Target, a TetR/AcrR family transcriptional regulator from Bacteroidota: MVKINGGIFHMTNIDRRNASLVYQAIGNIRTVLMKKNIQDVKISDITSVANISKSKFFSFFGGINTVLELVIAEELDKIYELIGLSIKNKNDRKNLVSEISLLRTIYIRKNIILKNYYQISEQLPSRYDKLKEAIFIKEQYLQLNILKEC

Starting minibinder, 64 residues: MKTYRITLTNKKHEELIFEVKANEDDVKSDIEFVKHAFEGKEGVYAYLLYYYYKLLRRGLIEEI

The two are predicted to dock like this:
Amino acid sequence: MVKINGGIFHMTNIDRRNASLVYQAIGNIRTVLMKKNIQDVKISDITSVANISKSKFFSFFGGINTVLELVIAEELDKIYELIGLSIKNKNDRKNLVSEISLLRTIYIRKNIILKNYYQISEQLPSRYDKLKEAIFIKEQYLQLNILKEC
Amino acid sequence: MKTYRITLTNKKHEELIFEVKANEDDVKSDIEFVKHAFEGKEGVYAYLLYYYYKLLRRGLIEEI
């Protein structure tokens, strides 16, 4: 539910349809980041693979950075799911942090989008500072959640 | 699963309220990420729509 000025927003059928469209669009947009560095991604790349107009793109996402954040955050979700599965049978909590760090390195290298992002993230221009902050925060929450479950 | 009422509030006192059945540990990282995005950014609608649908498809939440 989304609310402005204190009311309660109820998810409408239009909102549910838009949620499906946004989810499918992010899945399709993923292919762009498999082929291009973040700095080279254009709105036309996104609208082409997502099969949406520029108007709908701006209505849904507001800009490219939201799309990049969602795609990269989804890839982080995927690797942390794998990490969580890999450590659930472990009883040795003393080595847990170092094992998570090792698995993170392995799974980032195997994920073309995360690999490409982390290879260049420290060299990204300042217009990407908000993106880097969002990805850092997302990963911090994922790491805390994994440690809590163990 | 338990029923949760999730309220997201930004600095302009805009509220996003939704009720779902979920296990809190399954959804907490996504909720905290969306809270961060809602407080500091425009475009929060896409973050909500994406994570709502993703969690629903994975069976991690149920609509009430």

The site combined nonpolar surfaces with charged edges. Binder helix 2 lay against target A19, V22, Y23, I26, F61 and L70, beside the acidic E69, E74 and D77. Binder helix 1 followed the target helix carrying A134, K138 and Y141, and binder strand 2 met the target's N-terminal loop.

All structures and binding changes were modelled computationally, not measured. Each round mutated the incumbent, the best design so far, and was judged against it.

## Round 1: Y47L and E63M

Together, Y47L and E63M were predicted to be damaging. Binder Y47 had rested against target T66 and L70 and hydrogen-bonded to E69, while binder E63 had formed a salt bridge with target R16. Neither replacement could supply those polar interactions, a possible cause, but the variant could not be placed reliably. The starting design remained the incumbent.

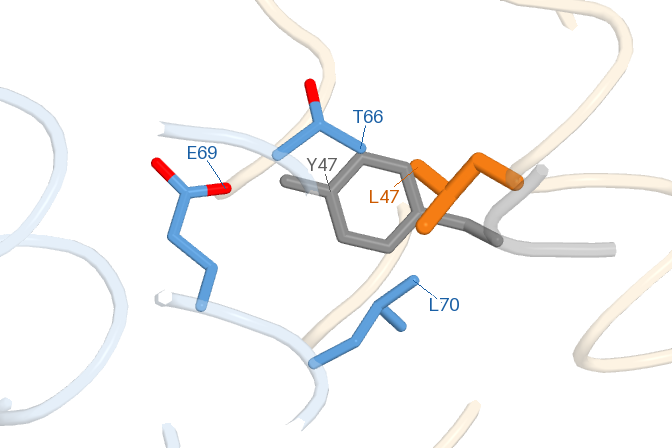
Binder Y47L beside target T66, E69 and L70, with the old side chain in gray, the new one in orange and target residues in blue. Dashes in these pictures mark polar contacts in a single prediction; the text follows the consensus of the predictions, so the two can differ.

## Round 2: Y53K

Y53K was predicted to be tolerated, leaving the incumbent unchanged. The lysine, on helix 2, kept the tyrosine's contacts with target A19, S20 and Y23 and added a hydrogen bond to S20. The aromatic ring therefore seemed dispensable, perhaps because the methylene groups of lysine covered the same surface.

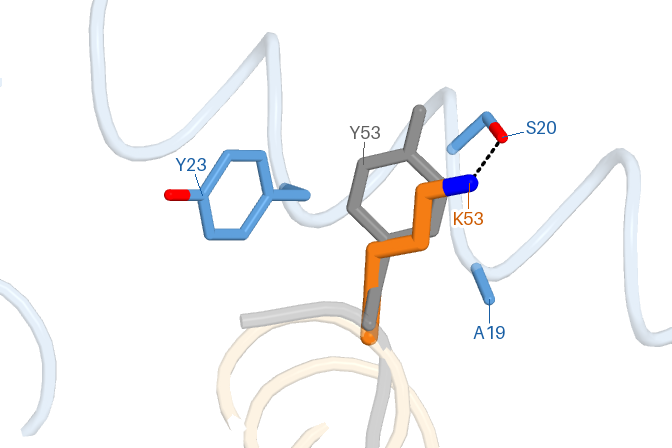
Binder Y53K with target A19, S20 and Y23.

## Round 3: E14D, F33Y and Y50A

The combination of E14D, F33Y and Y50A was predicted to be damaging and was dropped. Binder E14 had only grazed target I4, and binder F33 had met target A73, A134 and K138. Binder Y50 had nestled among target V22, Y23, I26 and L70 while hydrogen-bonding to E74. Alanine would probably leave that hydrophobic patch unfilled, although no dependable structure emerged and no mutation was isolated.

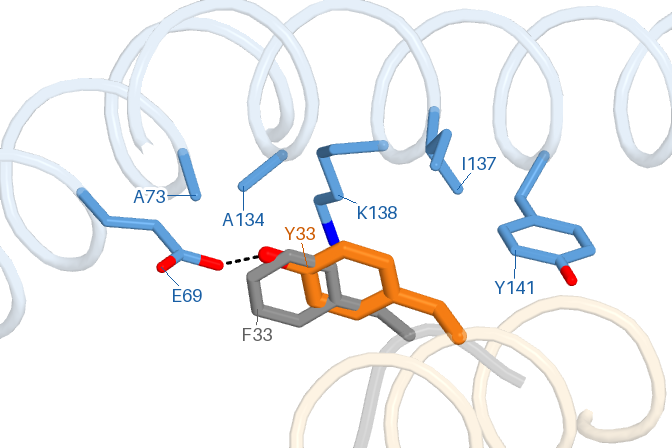
Binder F33Y near target A73, A134, I137 and K138.

## Round 4: Y53L

Y53L was predicted to be advantageous, and the variant became the incumbent. Leucine touched the same target residues as tyrosine, A19, S20 and Y23, so the contacts alone did not explain the gain. A compact, nonpolar side chain may have suited the alanine methyl and tyrosine ring on this surface better than a bulky phenol or a charged lysine.

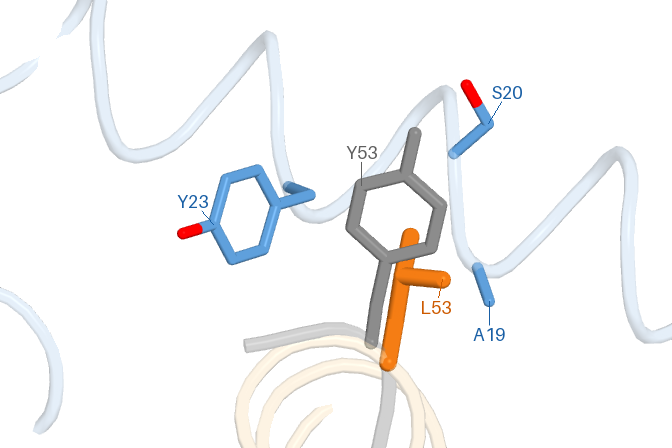
Binder Y53L against target A19, S20 and Y23.

## Round 5: F33L, Y45F and R57E

Introducing F33L, Y45F and R57E was predicted to be severely damaging, and the incumbent stood. Binder F33 had contacted target E69, A73, A134 and K138, binder Y45 had leaned on target V2, and binder R57 had brushed target S20 and Y23. Without a trustworthy model of the complex, the loss of a ring, the loss of a hydroxyl and the charge reversal could not be disentangled.

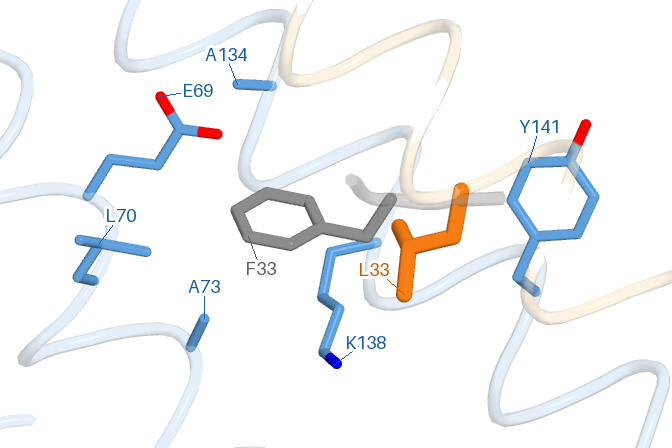
Binder F33L among target E69, A73, A134 and K138.

## Round 6: L16Q, H36R and Y45K

L16Q, H36R and Y45K were jointly predicted to be highly damaging and were discarded. Binder L16 and Y45 had covered I4, F9 and V2 in the target's N-terminal loop, and binder H36 had lain against target E133, A134 and I137. Polar or charged replacements plausibly matched the hydrophobic loop poorly, but the new binding mode was uncertain.

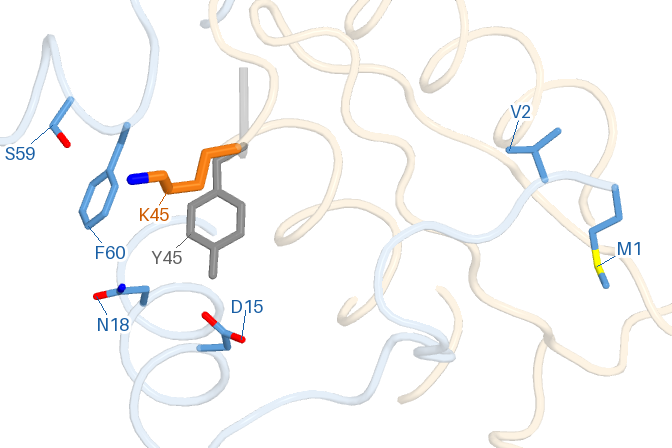
Binder Y45K near target M1, V2, D15, N18 and F60.

## Round 7: S29H, F33E and Y52W

The variant carrying S29H, F33E and Y52W was not kept, as the set was predicted to be damaging. Binder E33 formed a salt bridge with target K138 but lost touch with A73 and A134 and approached the like-charged D77. Binder H29 reached target N145 and K148, while binder D25 lost its salt bridge to K148. Binder W52 retained the contact with target M11. Trading nonpolar contact for mixed electrostatics along helix 1 may have been costly.

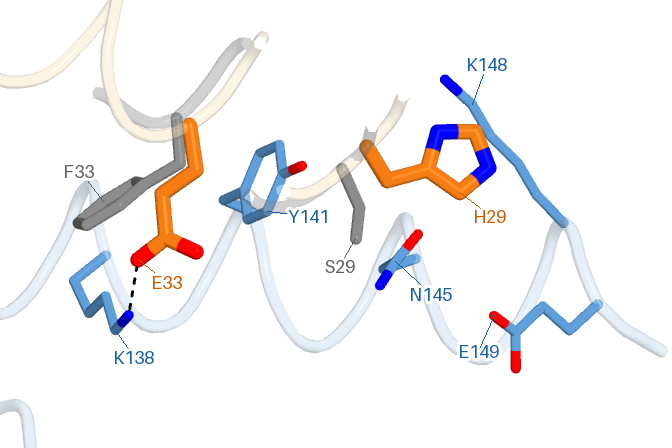
Binder F33E and S29H with target K138, Y141, N145 and K148, the old binder superposed on the new pose.

## Round 8: F33L

On its own, F33L was predicted to be severely damaging, and the incumbent was retained. The phenylalanine had spanned two target helices, touching E69 and A73 on one and A134 and K138 on the other. The smaller leucine perhaps anchored helix 1 too weakly in this background, though no reliable complex was available to confirm it. This mutation could have sufficed for the result of round 5.

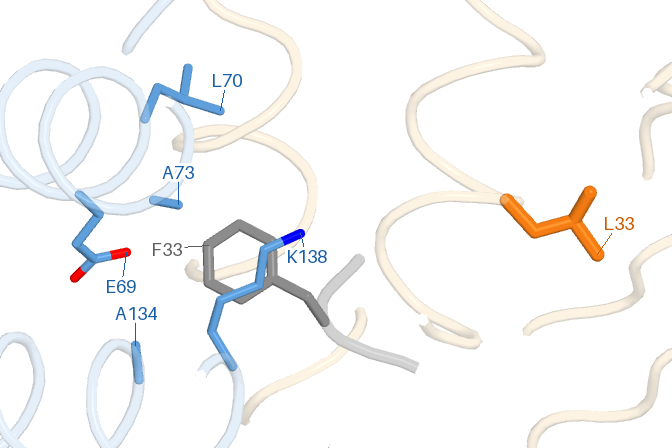
Binder F33L overlaid on the earlier design's pose, with target E69, L70, A73, A134 and K138.

## Round 9: F33L, Y45K and Y47T

Combining F33L, Y45K and Y47T was predicted to be strongly damaging, and the set was rejected. Besides the ring at position 33, the binder gave up the tyrosines that had touched target V2 and hydrogen-bonded to target E69. Its placement was unresolved, and because F33L alone had been so costly, the round said little about either tyrosine.

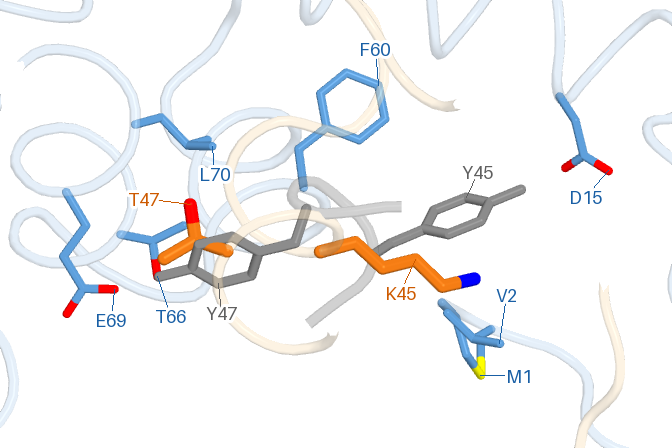
Binder Y47T and Y45K overlaid on the earlier design's pose, with target V2, D15, F60, T66, E69 and L70.

## Round 10: I17Q, S29L and H36E

I17Q, S29L and H36E were predicted to be tolerated as a group, without displacing the incumbent. Binder Q17 lost contact with target I8 but kept the main-chain hydrogen bond to F9, which needs no particular side chain. Binder L29 met target Y141, L144, N145 and K148, and binder E36 hydrogen-bonded to target Y141. The salt bridge from binder D25 to target K148 gave way to a backbone hydrogen bond. Gains and losses apparently balanced.

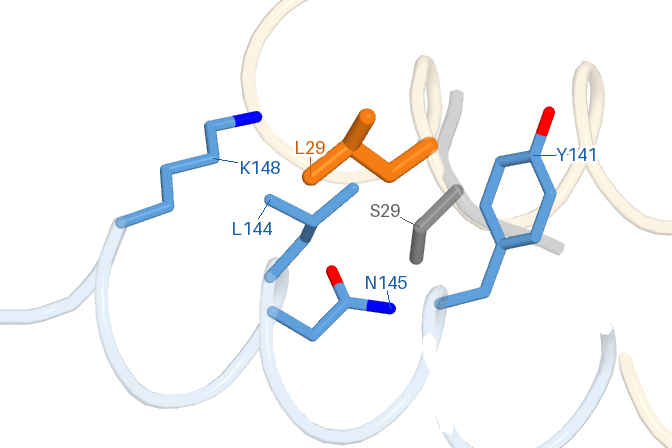
Binder S29L with target Y141, L144, N145 and K148, the old binder superposed on the new pose.

## Round 11: L48Q and E63Q

The pair L48Q and E63Q was predicted to be highly damaging and was set aside. Binder L48 had sat against target F9, and binder E63 had paired with target R16. Glutamine would make the first contact more polar and remove a charge from the second. Either could have mattered, and the variant gave no convincing bound structure.

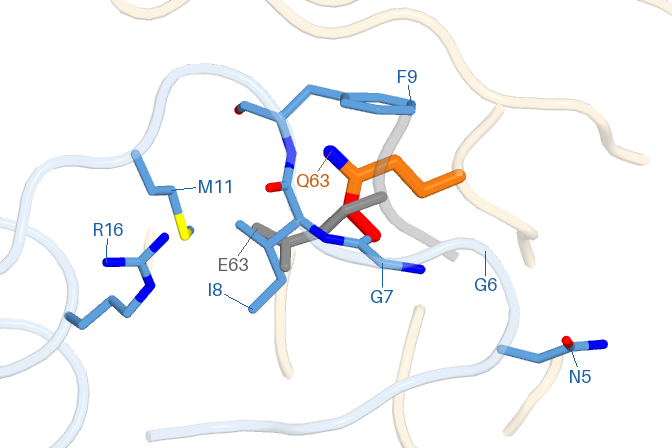
Binder E63Q near target I8, F9, M11 and R16.

## Round 12: E15K, F33L and G40S

E15K, F33L and G40S together were predicted to be strongly advantageous, and all three entered the incumbent. Binder K15 only skimmed target I4 and G6. Binder L33 kept target A134 and K138 but released E69 and A73, and binder S40 reached target K130, whereas glycine had made no steady contact. Binder S29 also gained a hydrogen bond to target K138, and binder K28 a contact with target Y141.

Given round 8, the effect of F33L evidently depended on one or both accompanying mutations. Helix 1 may have settled differently along the target helix, in a position that accommodated leucine.

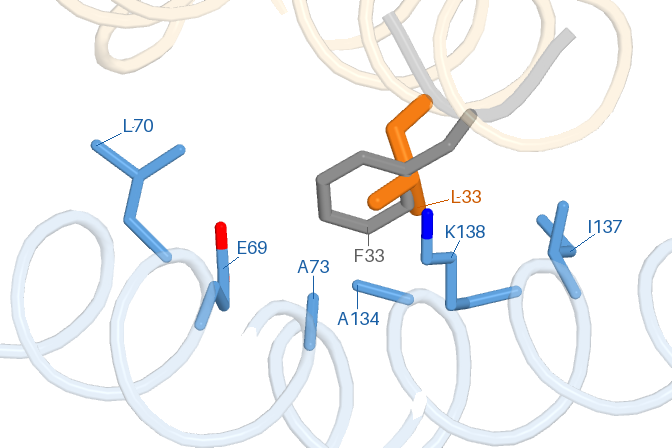
Binder F33L with target E69, A73, A134, I137 and K138.

## Round 13: L49S

The single mutation L49S was predicted to be damaging and was not adopted. From helix 2, leucine had reached target M11, D15, N18 and A19, whereas serine met only A19 and V22. Binder Y45 also lost hydrogen bonds to target D15 and N18, and binder L16 parted from target F9. The leucine's bulk probably both filled this region and supported neighbouring interactions.

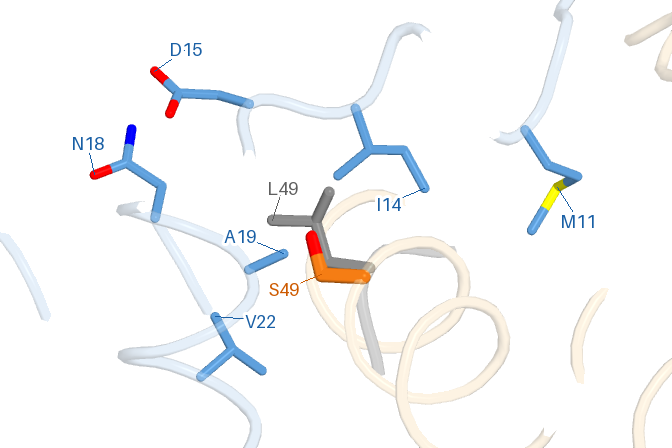
Binder L49S beside target M11, D15, N18, A19 and V22.

## Round 14: G43L, A46W and Y52W

Enlarging three residues through G43L, A46W and Y52W was predicted to be severely damaging, so the incumbent stayed. Binder A46 had fitted against target F61, with a main-chain hydrogen bond to F60. Binder G43, in the preceding loop, had lightly touched target F61 and T66, and binder Y52 had contacted target M11. Crowding at positions 43 and 46 was a reasonable inference, but no credible complex was obtained.

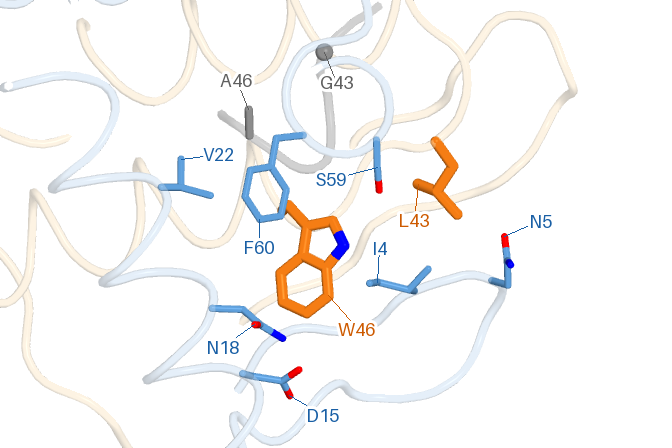
Binder A46W and G43L near target N18, V22, S59 and F60.

## Round 15: Y47K

Y47K was predicted to be tolerated, and the incumbent kept its tyrosine. Lysine replaced the hydrogen bond to target E69 with a salt bridge and stayed against T66, while losing L70. A long side chain with a polar partner for the E69 carboxylate seemed sufficient here.

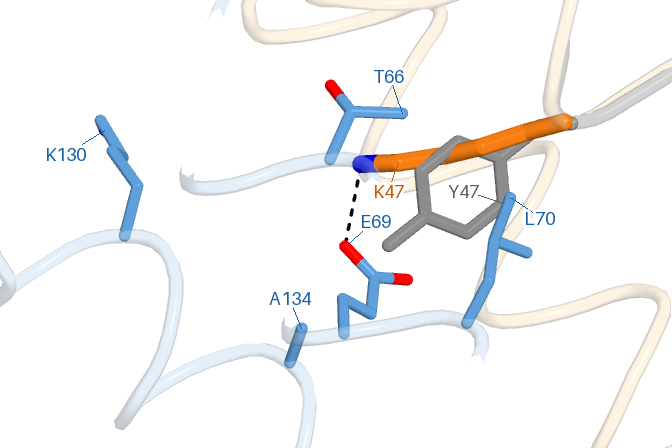
Binder Y47K with target T66, E69 and L70.

## Round 16: F18M and R57K

F18M with R57K was predicted to be advantageous, and both were carried forward. Binder M18 still touched target F9, and binder K57 still touched target Y23. Nearby, binder K15 gained a main-chain hydrogen bond to target G6, and binder L16 met target V2. Flexible methionine may have let strand 2 pair more closely with the target loop, although neither mutation was tested alone.

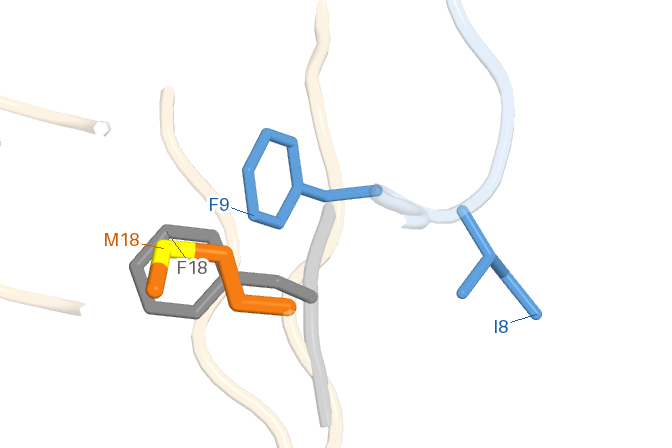
Binder F18M beside target I8 and F9.

## Final design and interface preferences

The round 16 variant was the best overall. It carried E15K, F18M, F33L, G40S, Y53L and R57K and was predicted to bind far better than the start.

Final sequence: MKTYRITLTNKKHEKLIMEVKANEDDVKSDIELVKHAFESKEGVYAYLLYYYLKLLKRGLIEEI

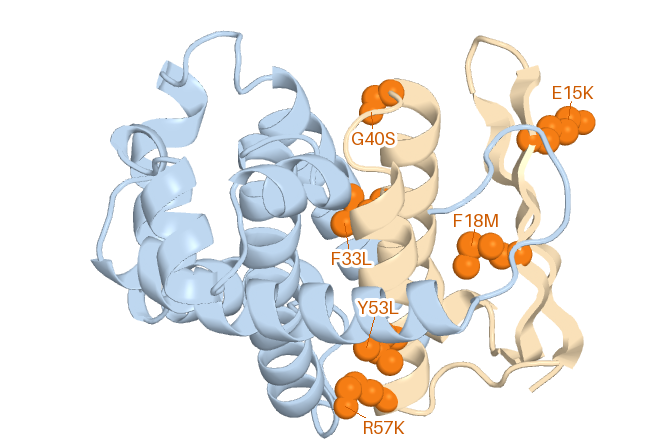
The final complex, with the target in pale blue, the binder in pale orange and side chains that differ from the start as orange spheres.

The predictions favored a largely hydrophobic face on binder helix 2, with leucines at 49 and 53 over target A19 and a tyrosine at 50 reaching across target V22, Y23, I26 and L70 to E74. Binder position 47 accepted tyrosine or lysine opposite target E69. At the edges, binder K54 and R58 paired with target E74, and binder E63 with target R16. Along strand 2, the preferred design combined main-chain hydrogen bonds with nonpolar L16 and M18, which joined binder L48 around target F9. On helix 1, it placed a hydrophobic residue at 33 against target A134 and K138, with leucine favored only alongside E15K and G40S.

The predictions argued directly against serine at binder position 49 and against F33L alone. Less directly, since these changes came in combinations, they disfavored bulk at 43 and 46, truncation of Y50, polar residues at 16 and 48, lysine at 45, an acid at 33 and loss of the negative charge at 63.